# Fitting a minibinder to the strands and loops of a cupin

A surface that mixes exposed hydrocarbon with amides and carboxylates poses a chemical problem. Covering its nonpolar groups releases water favorably, but covering its polar groups takes away hydrogen bonds that a binder must somehow replace. The target here, a cupin domain-containing protein from Bacillales, presented such a surface to an 88-residue minibinder. All structures and binding changes below were computed from modelled interfaces, not measured.

Target sequence: MNLERLEQAFGSLVSPTPAQLRHALVSLSPCMEQLGPYIPEPLNLPYGRKVLFSTPHVEVVLIHLPTEQESIPHNHGDSFGWELVVSGTLTNMIYVQTNNENEVLRAQTTHVSTGEYYFVEPGEIHAIRNNGQSPVVSINVYSPPLRNCRQYCPFEPTT

Starting binder: MARRPRLRAEPSVYARDPDLVRKVKAAARRYLAGRPSEATARLPDGTRVFATIAGRSGDRIAALLTLRNRADGNRERFAVLTLRILPQ

The predicted pose of the binder on its target:
Amino acid sequence: MNLERLEQAFGSLVSPTPAQLRHALVSLSPCMEQLGPYIPEPLNLPYGRKVLFSTPHVEVVLIHLPTEQESIPHNHGDSFGWELVVSGTLTNMIYVQTNNENEVLRAQTTHVSTGEYYFVEPGEIHAIRNNGQSPVVSINVYSPPLRNCRQYCPFEPTT
Amino acid sequence: MARRPRLRAEPSVYARDPDLVRKVKAAARRYLAGRPSEATARLPDGTRVFATIAGRSGDRIAALLTLRNRADGNRERFAVLTLRILPQ
């Protein structure tokens, strides 16, 4: 995986459709073994995050989620995207807002295995967790580049 | 005689359907009594609702609504109906 490959896959995309963005992401599949040197370690987050490539129209992000780590529930602003699991098994949790500002309730949980991917709808609220025995690595692509992402507080039942 | 918890649905599009609210309130009372706390309803537009009580926090009880409508290809949609426990 290098800058030339990322440029070939994404560099000519202008306001891509979801299908065009997905096709570009999937075209990287032969190169996924080359990601090792780029895998980010966590620094200020419970997971590592590195922007691999960006244009005015797309943003490509590499995620490293260690075992037992979890993101805060969040959206992706007005962007849509695809998240492809390169290694490990990702737990994806979809949330919906309650009547309280910034509060969300978990609605659905799915498990995403290596080689699988899922769509991120504009405004969708989710969190990711690693319930598996090995690190999770994913490549995520968004259009437009991420802006104004929001974080939410999960509804916490007492007793 | 009114020793049961008094419940009020917080405003939402779904709180305007009295049959759904009644069934969710009944499920919430079962939840508070440690009993099975699921309900089903059908809205006037044909939307099928499966409601589960997600839990209680303070004076609020959250119900997760799973919604399906044939007009939308039976795609799952989710919403929350919150009940407030009123003082006696």

The target's strands contributed Val96, Leu105, Ala107 and Gln108, while its loops supplied Thr98, Asn99, Asn100, Glu103, Glu121 and a tail bearing Phe155, Glu156 and Thr158. The binder met them mainly with its third, fourth and fifth strands. Each round made one or more replacements in the incumbent, the best design up to that point, and was judged against it.

## The fourth and fifth strands

The first round changed binder Leu67 to Phe, at a fourth-strand position with no lasting contact with the target. Relative to the incumbent, predicted binding stayed about the same, and the starting design was retained. The ring found no partner either, which probably explains the indifference. Elsewhere, binder Val80 lost its contact with target Val96 at no evident cost.

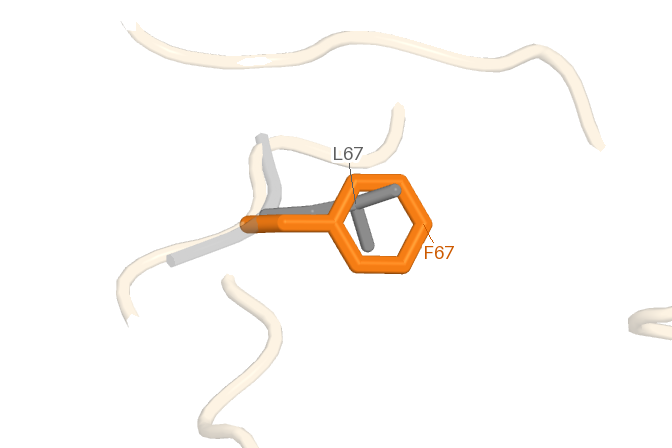
Binder Leu67 to Phe, with the old side chain gray and the new one orange; target residues, blue in these close-ups, are too distant to appear here. Dashes in these pictures mark polar contacts in a single prediction; a bond that most other predictions lack is treated as absent in the text.

The second round combined three binder replacements: Arg16 to Asp, Ala62 to Val and Phe78 to Arg. Arg16 sat in a loop without a steady partner, Ala62 on the fourth strand touched target Phe155, and Phe78 on the fifth lay against target Ala107 and Gln108. Predicted affinity was greatly improved, and all three were carried forward.

Asp16 remained unengaged, Val62 still met Phe155, and Arg78 kept the ring's neighbors while adding a hydrogen bond to Gln108. Binder Glu10 gained a hydrogen bond to target Asn99 as the backbone of binder Pro11 lost one, and the salt bridge from binder Arg75 to target Glu121 disappeared. Because the replacements arrived together, this round could credit none individually.

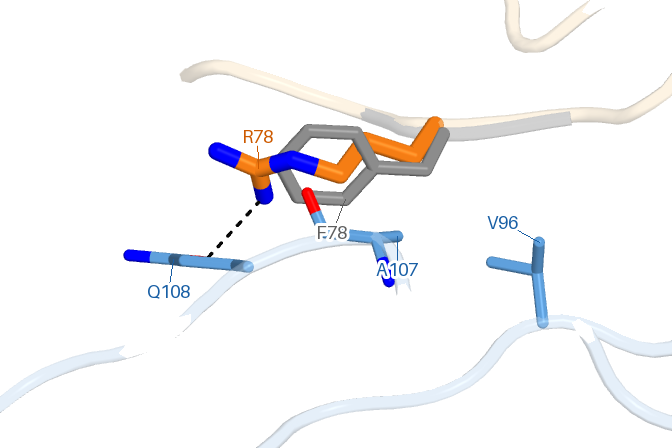
Binder Phe78 to Arg beside target Val96, Ala107 and Gln108.

Next came binder Arg84 to Met, farther along the fifth strand, where the arginine only grazed target Asn100. The replacement was predicted to destabilize the complex severely and was discarded. No reliable bound arrangement emerged, and so faint a contact does not explain the loss. The positive charge may have mattered near this acidic site, but that is conjecture.

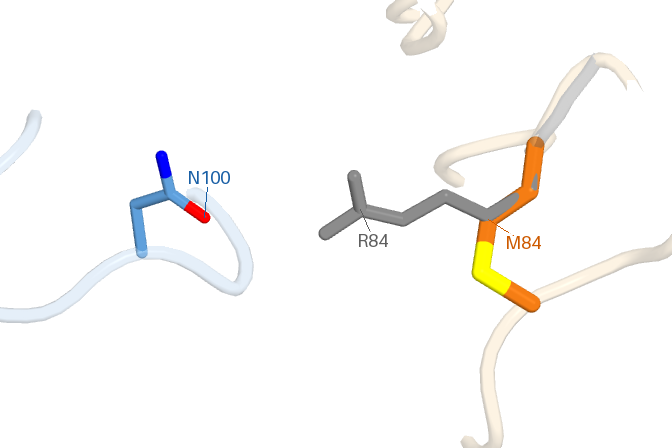
Binder Arg84 to Met, superimposed on the earlier design's pose, near target Asn100.

## The loop facing target Asn99

The fourth round changed binder Glu10 to Ser, at the loop position that hydrogen-bonded to target Asn99. Modelled binding persisted essentially unchanged, so the incumbent stood. The short serine scarcely reached Asn99, but binder Thr82 and the Pro11 backbone both formed hydrogen bonds to it. An exposed amide can take various partners, and these may have compensated.

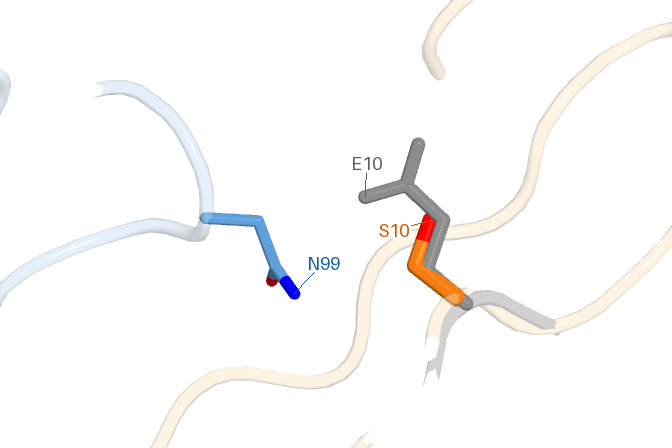
Binder Glu10 to Ser, shown with target Asn99.

The fifth round tried binder Glu10 to Asp, shortening the same partner of target Asn99 by one methylene. Predicted affinity was effectively unaltered, and glutamate stayed. Aspartate preserved the hydrogen bond. Taken with serine, it suggested that neither length nor charge was critical at this position.

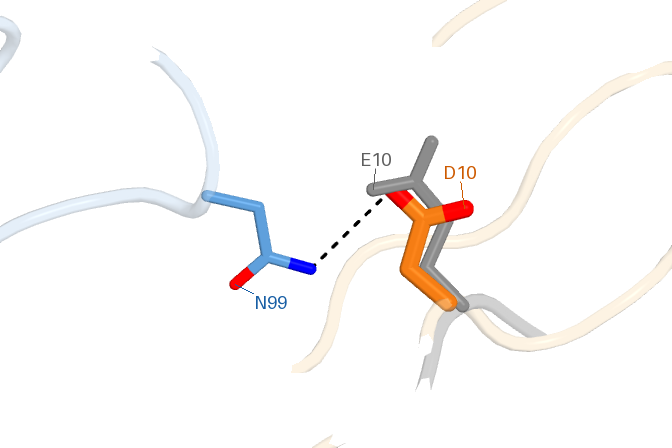
Binder Glu10 to Asp, shown with target Asn99.

## Opposite target Gln108 and Phe155

In round six, binder Arg78 to Glu reversed the charge of the residue that rested on target Ala107 and Gln108 and hydrogen-bonded to the latter. The computed effect was a less stable complex, and arginine was kept. Glu78 touched only Ala107, although binder Thr82 gained a hydrogen bond to target Asn99. Losing Gln108 plausibly hurt, as might placing a strongly hydrated carboxylate against nonpolar surface.

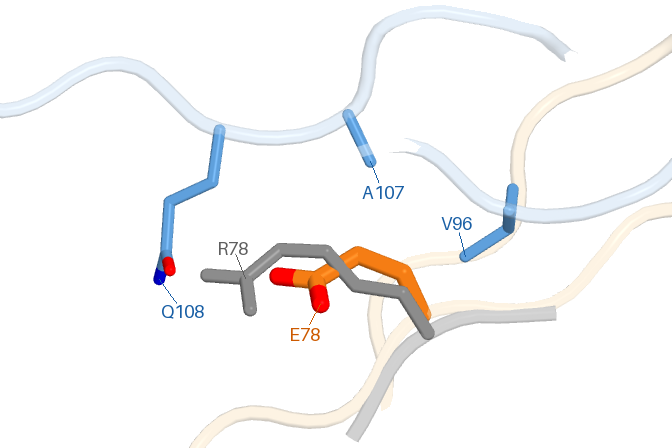
Binder Arg78 to Glu opposite target Val96, Ala107 and Gln108.

Round seven changed binder Ser57 to Met on the third strand, where serine sat against target Phe155. Relative to the incumbent, predicted binding deteriorated sharply, and the replacement was dropped. Methionine retained Phe155 and also reached target Glu156, so a wider reach did not mean a better fit. Its bulk may have been hard to accommodate beside the target's tail.

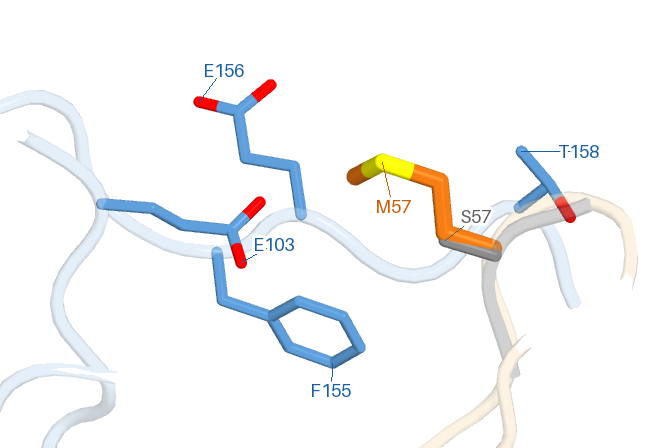
Binder Ser57 to Met among target Glu103, Phe155, Glu156 and Thr158.

Round eight changed that same neighbor of target Phe155, binder Ser57, to Glu. Predicted affinity was compromised, though less than with methionine, and serine remained. Glu57 still touched Phe155 but brought its negative charge close to target Glu103. Elsewhere, binder Arg60 met Phe155 and binder Thr82 hydrogen-bonded to target Asn99. Repulsion probably contributed, yet neutral methionine had fared worse, making excess size the simpler explanation for both.

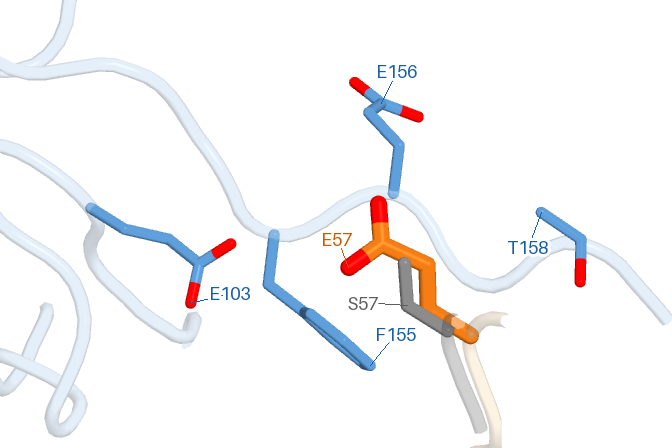
Binder Ser57 to Glu among target Glu103, Phe155, Glu156 and Thr158.

Round nine combined binder Tyr31 to Phe, Val62 to Gln and Arg78 to Phe. Tyr31, in the helix, had hydrogen-bonded to target Thr159; Val62 had touched target Phe155; and Arg78 had contacted target Ala107 and hydrogen-bonded to Gln108. Together they were predicted to leave the complex about as stable as before, and none was adopted.

Phe31, lacking the hydroxyl, lost its contact. Gln62 lay against target Thr98 and Phe155 and hydrogen-bonded to Glu103, while Phe78 covered target Val96, Ala107 and Gln108. Binder Thr82 met target Asn99, and binder Arg56 lost a backbone hydrogen bond to target Thr158. Gains and losses may have cancelled, since a neutral combination need not have neutral parts.

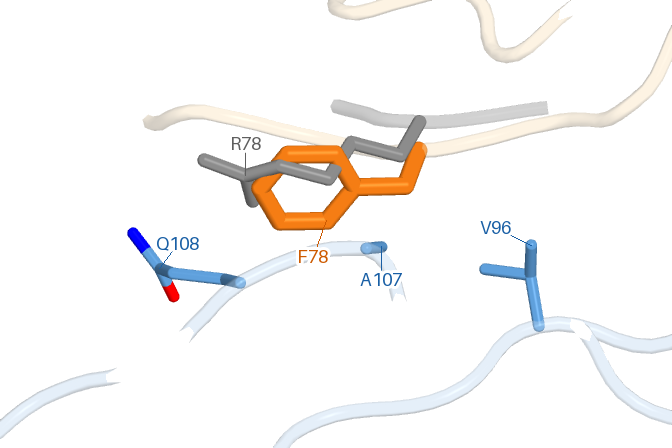
Binder Arg78 to Phe, one of this round's replacements, with target Val96, Ala107 and Gln108.

## The backbone of the target's tail

The tenth round changed binder Arg56 to Glu. This third-strand residue held target Thr158 through hydrogen bonding that included a backbone-to-backbone link. Modelled binding fell far below the incumbent's, and the variant was set aside. It could not be placed confidently on the target, so its contacts were unknown. One possibility is that the new carboxylate was repelled by the acidic tail.

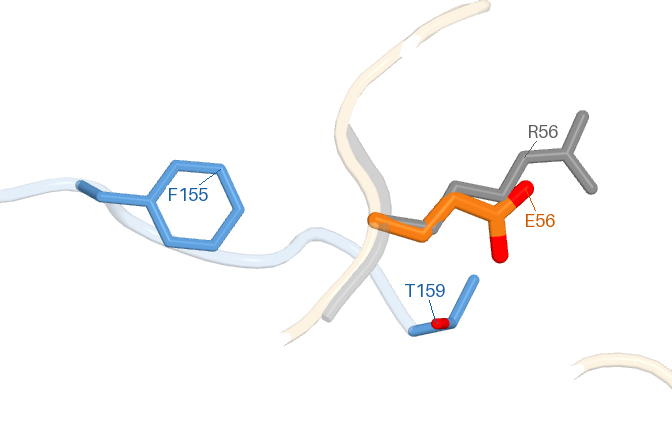
Binder Arg56 to Glu, superimposed on the earlier design's pose, with target Phe155 and Thr159.

The eleventh round tried binder Arg56 to Gln, giving this partner of target Thr158 a neutral amide. Expected affinity was practically unaltered, and arginine stayed. Glutamine kept the backbone-to-backbone link, though the additional hydrogen bonding to Thr158 was lost. Positive charge thus seemed dispensable here, pointing to the added negative charge as glutamate's likely problem.

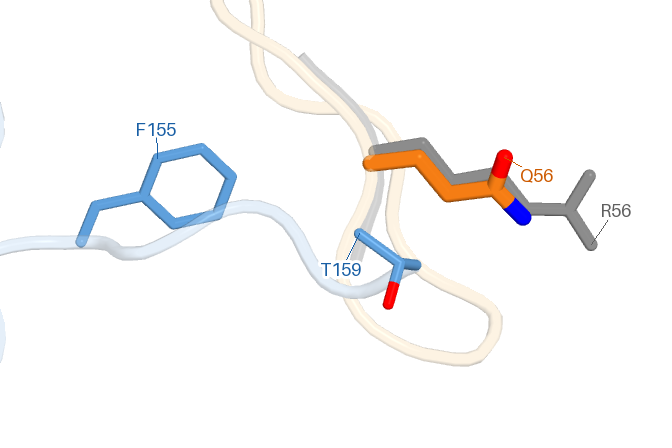
Binder Arg56 to Gln with target Phe155 and Thr159.

## Around target Thr98

Round twelve changed binder Val80 to Tyr on the fifth strand, where valine nestled against target Thr98 and Leu105. This was predicted to destabilize the complex greatly, and valine was retained. The variant yielded no trustworthy binding geometry. A large phenol ring in a space suited to valine probably kept the surfaces from closing together.

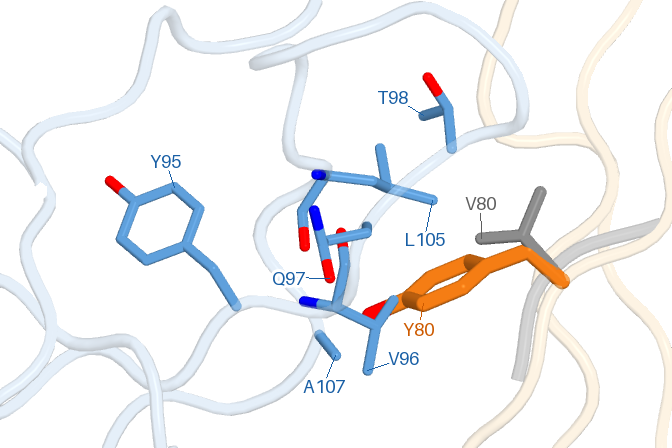
Binder Val80 to Tyr, superimposed on the earlier design's pose, with target residues including Val96, Thr98, Leu105 and Ala107.

Round thirteen changed binder Val62 to Leu, adding a carbon to the side chain that touched target Phe155. Relative to the incumbent, predicted binding improved, and this variant took its place. Leucine kept Phe155 and extended to target Thr98, apparently filling space that valine had left open. Glutamine had reached both without a net gain, perhaps because burying an amide costs more, although its companion replacements cloud that comparison.

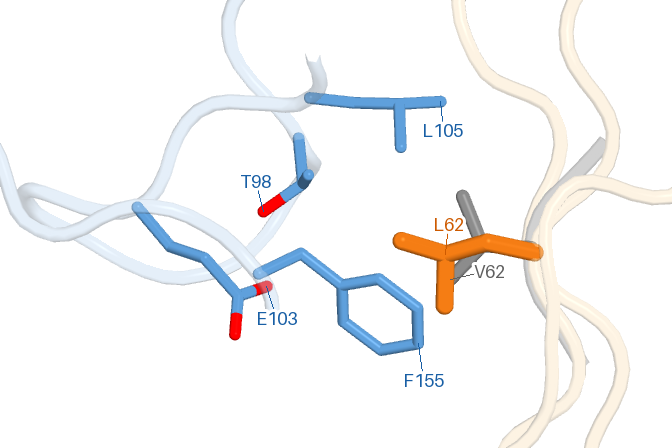
Binder Val62 to Leu with target Thr98, Glu103, Leu105 and Phe155.

## The fifth strand and its preceding loop

Round fourteen changed binder Asn74 to Gly, at a loop position with no persistent target partner. Computed affinity was about the same, and the replacement was not kept. Glycine made no steady contact either, and any added backbone freedom seemed to matter little to the interface.

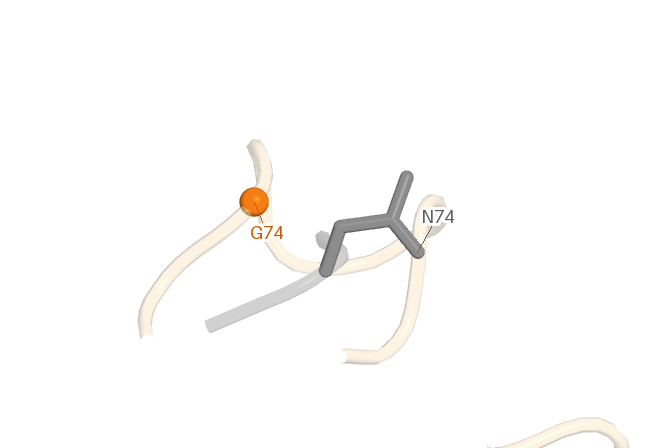
Binder Asn74 to Gly, with no target residue near enough to draw.

Round fifteen tried binder Arg78 to Phe alone. In the incumbent, now carrying Leu62, the arginine leaned on target Gln108 and hydrogen-bonded to it. The replacement was predicted to stabilize the complex and was carried forward.

The ring gave up that hydrogen bond but spread over target Val96, Ala107 and Gln108. Binder Glu76 took up hydrogen bonding to Gln108, while binder Arg75 and Arg77 formed salt bridges with target Glu121. Phenylalanine probably covered this partly nonpolar patch better than either charged residue, leaving its neighbors to satisfy the polar groups. The second round's gain may therefore have come despite Arg78, although the surrounding sequence differed then.

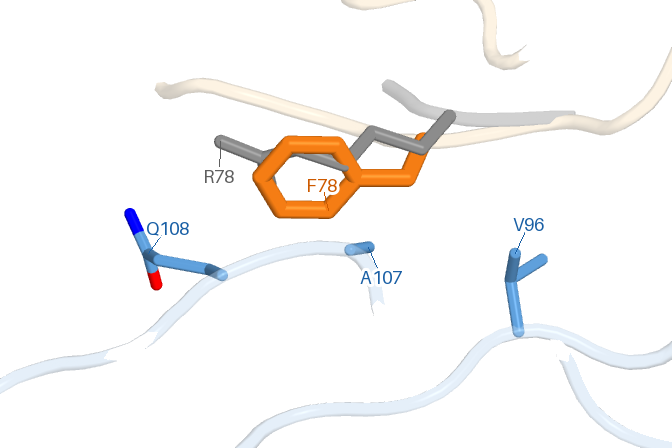
Binder Arg78 to Phe against target Val96, Ala107 and Gln108.

## The interface as a whole

The best design overall emerged from round fifteen: MARRPRLRAEPSVYADDPDLVRKVKAAARRYLAGRPSEATARLPDGTRVFATIAGRSGDRILALLTLRNRADGNRERFAVLTLRILPQ

Its interface was modelled with confidence, and its predicted binding was far better than the starting design's. With Phe78 restored, it differed from the start only by Arg16 to Asp and Ala62 to Leu. Leucine had shown its advantage over valine in isolation, whereas Asp16 was never tested alone and its contribution remained unknown.

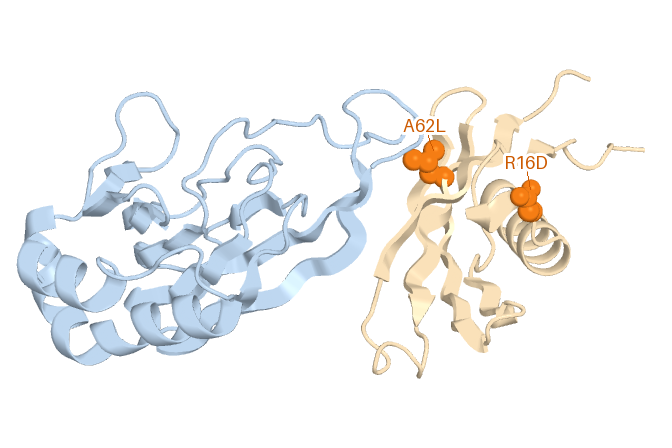
The whole final complex, with the target pale blue, the binder pale orange and side chains that differ from the start as orange spheres.

For this target, the predictions favor a binder sheet with closely fitted nonpolar side chains: leucine at 62 against target Thr98 and Phe155, phenylalanine at 78 across target Val96, Ala107 and Gln108, and compact valine at 80 against target Thr98 and Leu105. Binder Ala54 and Leu64 also covered Leu105, and salt bridges joined binder Arg60 to target Glu103 and binder Arg75 and Arg77 to target Glu121, although these positions were never varied.

Beside the target's tail, the predictions favor a small residue such as serine at binder position 57, and arginine or glutamine at 56 with its backbone paired to target Thr158. They also favor keeping binder Arg84, while allowing latitude at 10, 67 and 74. They argue against long side chains at 57, a bulky ring at 80, and glutamate at 56, 57 or 78.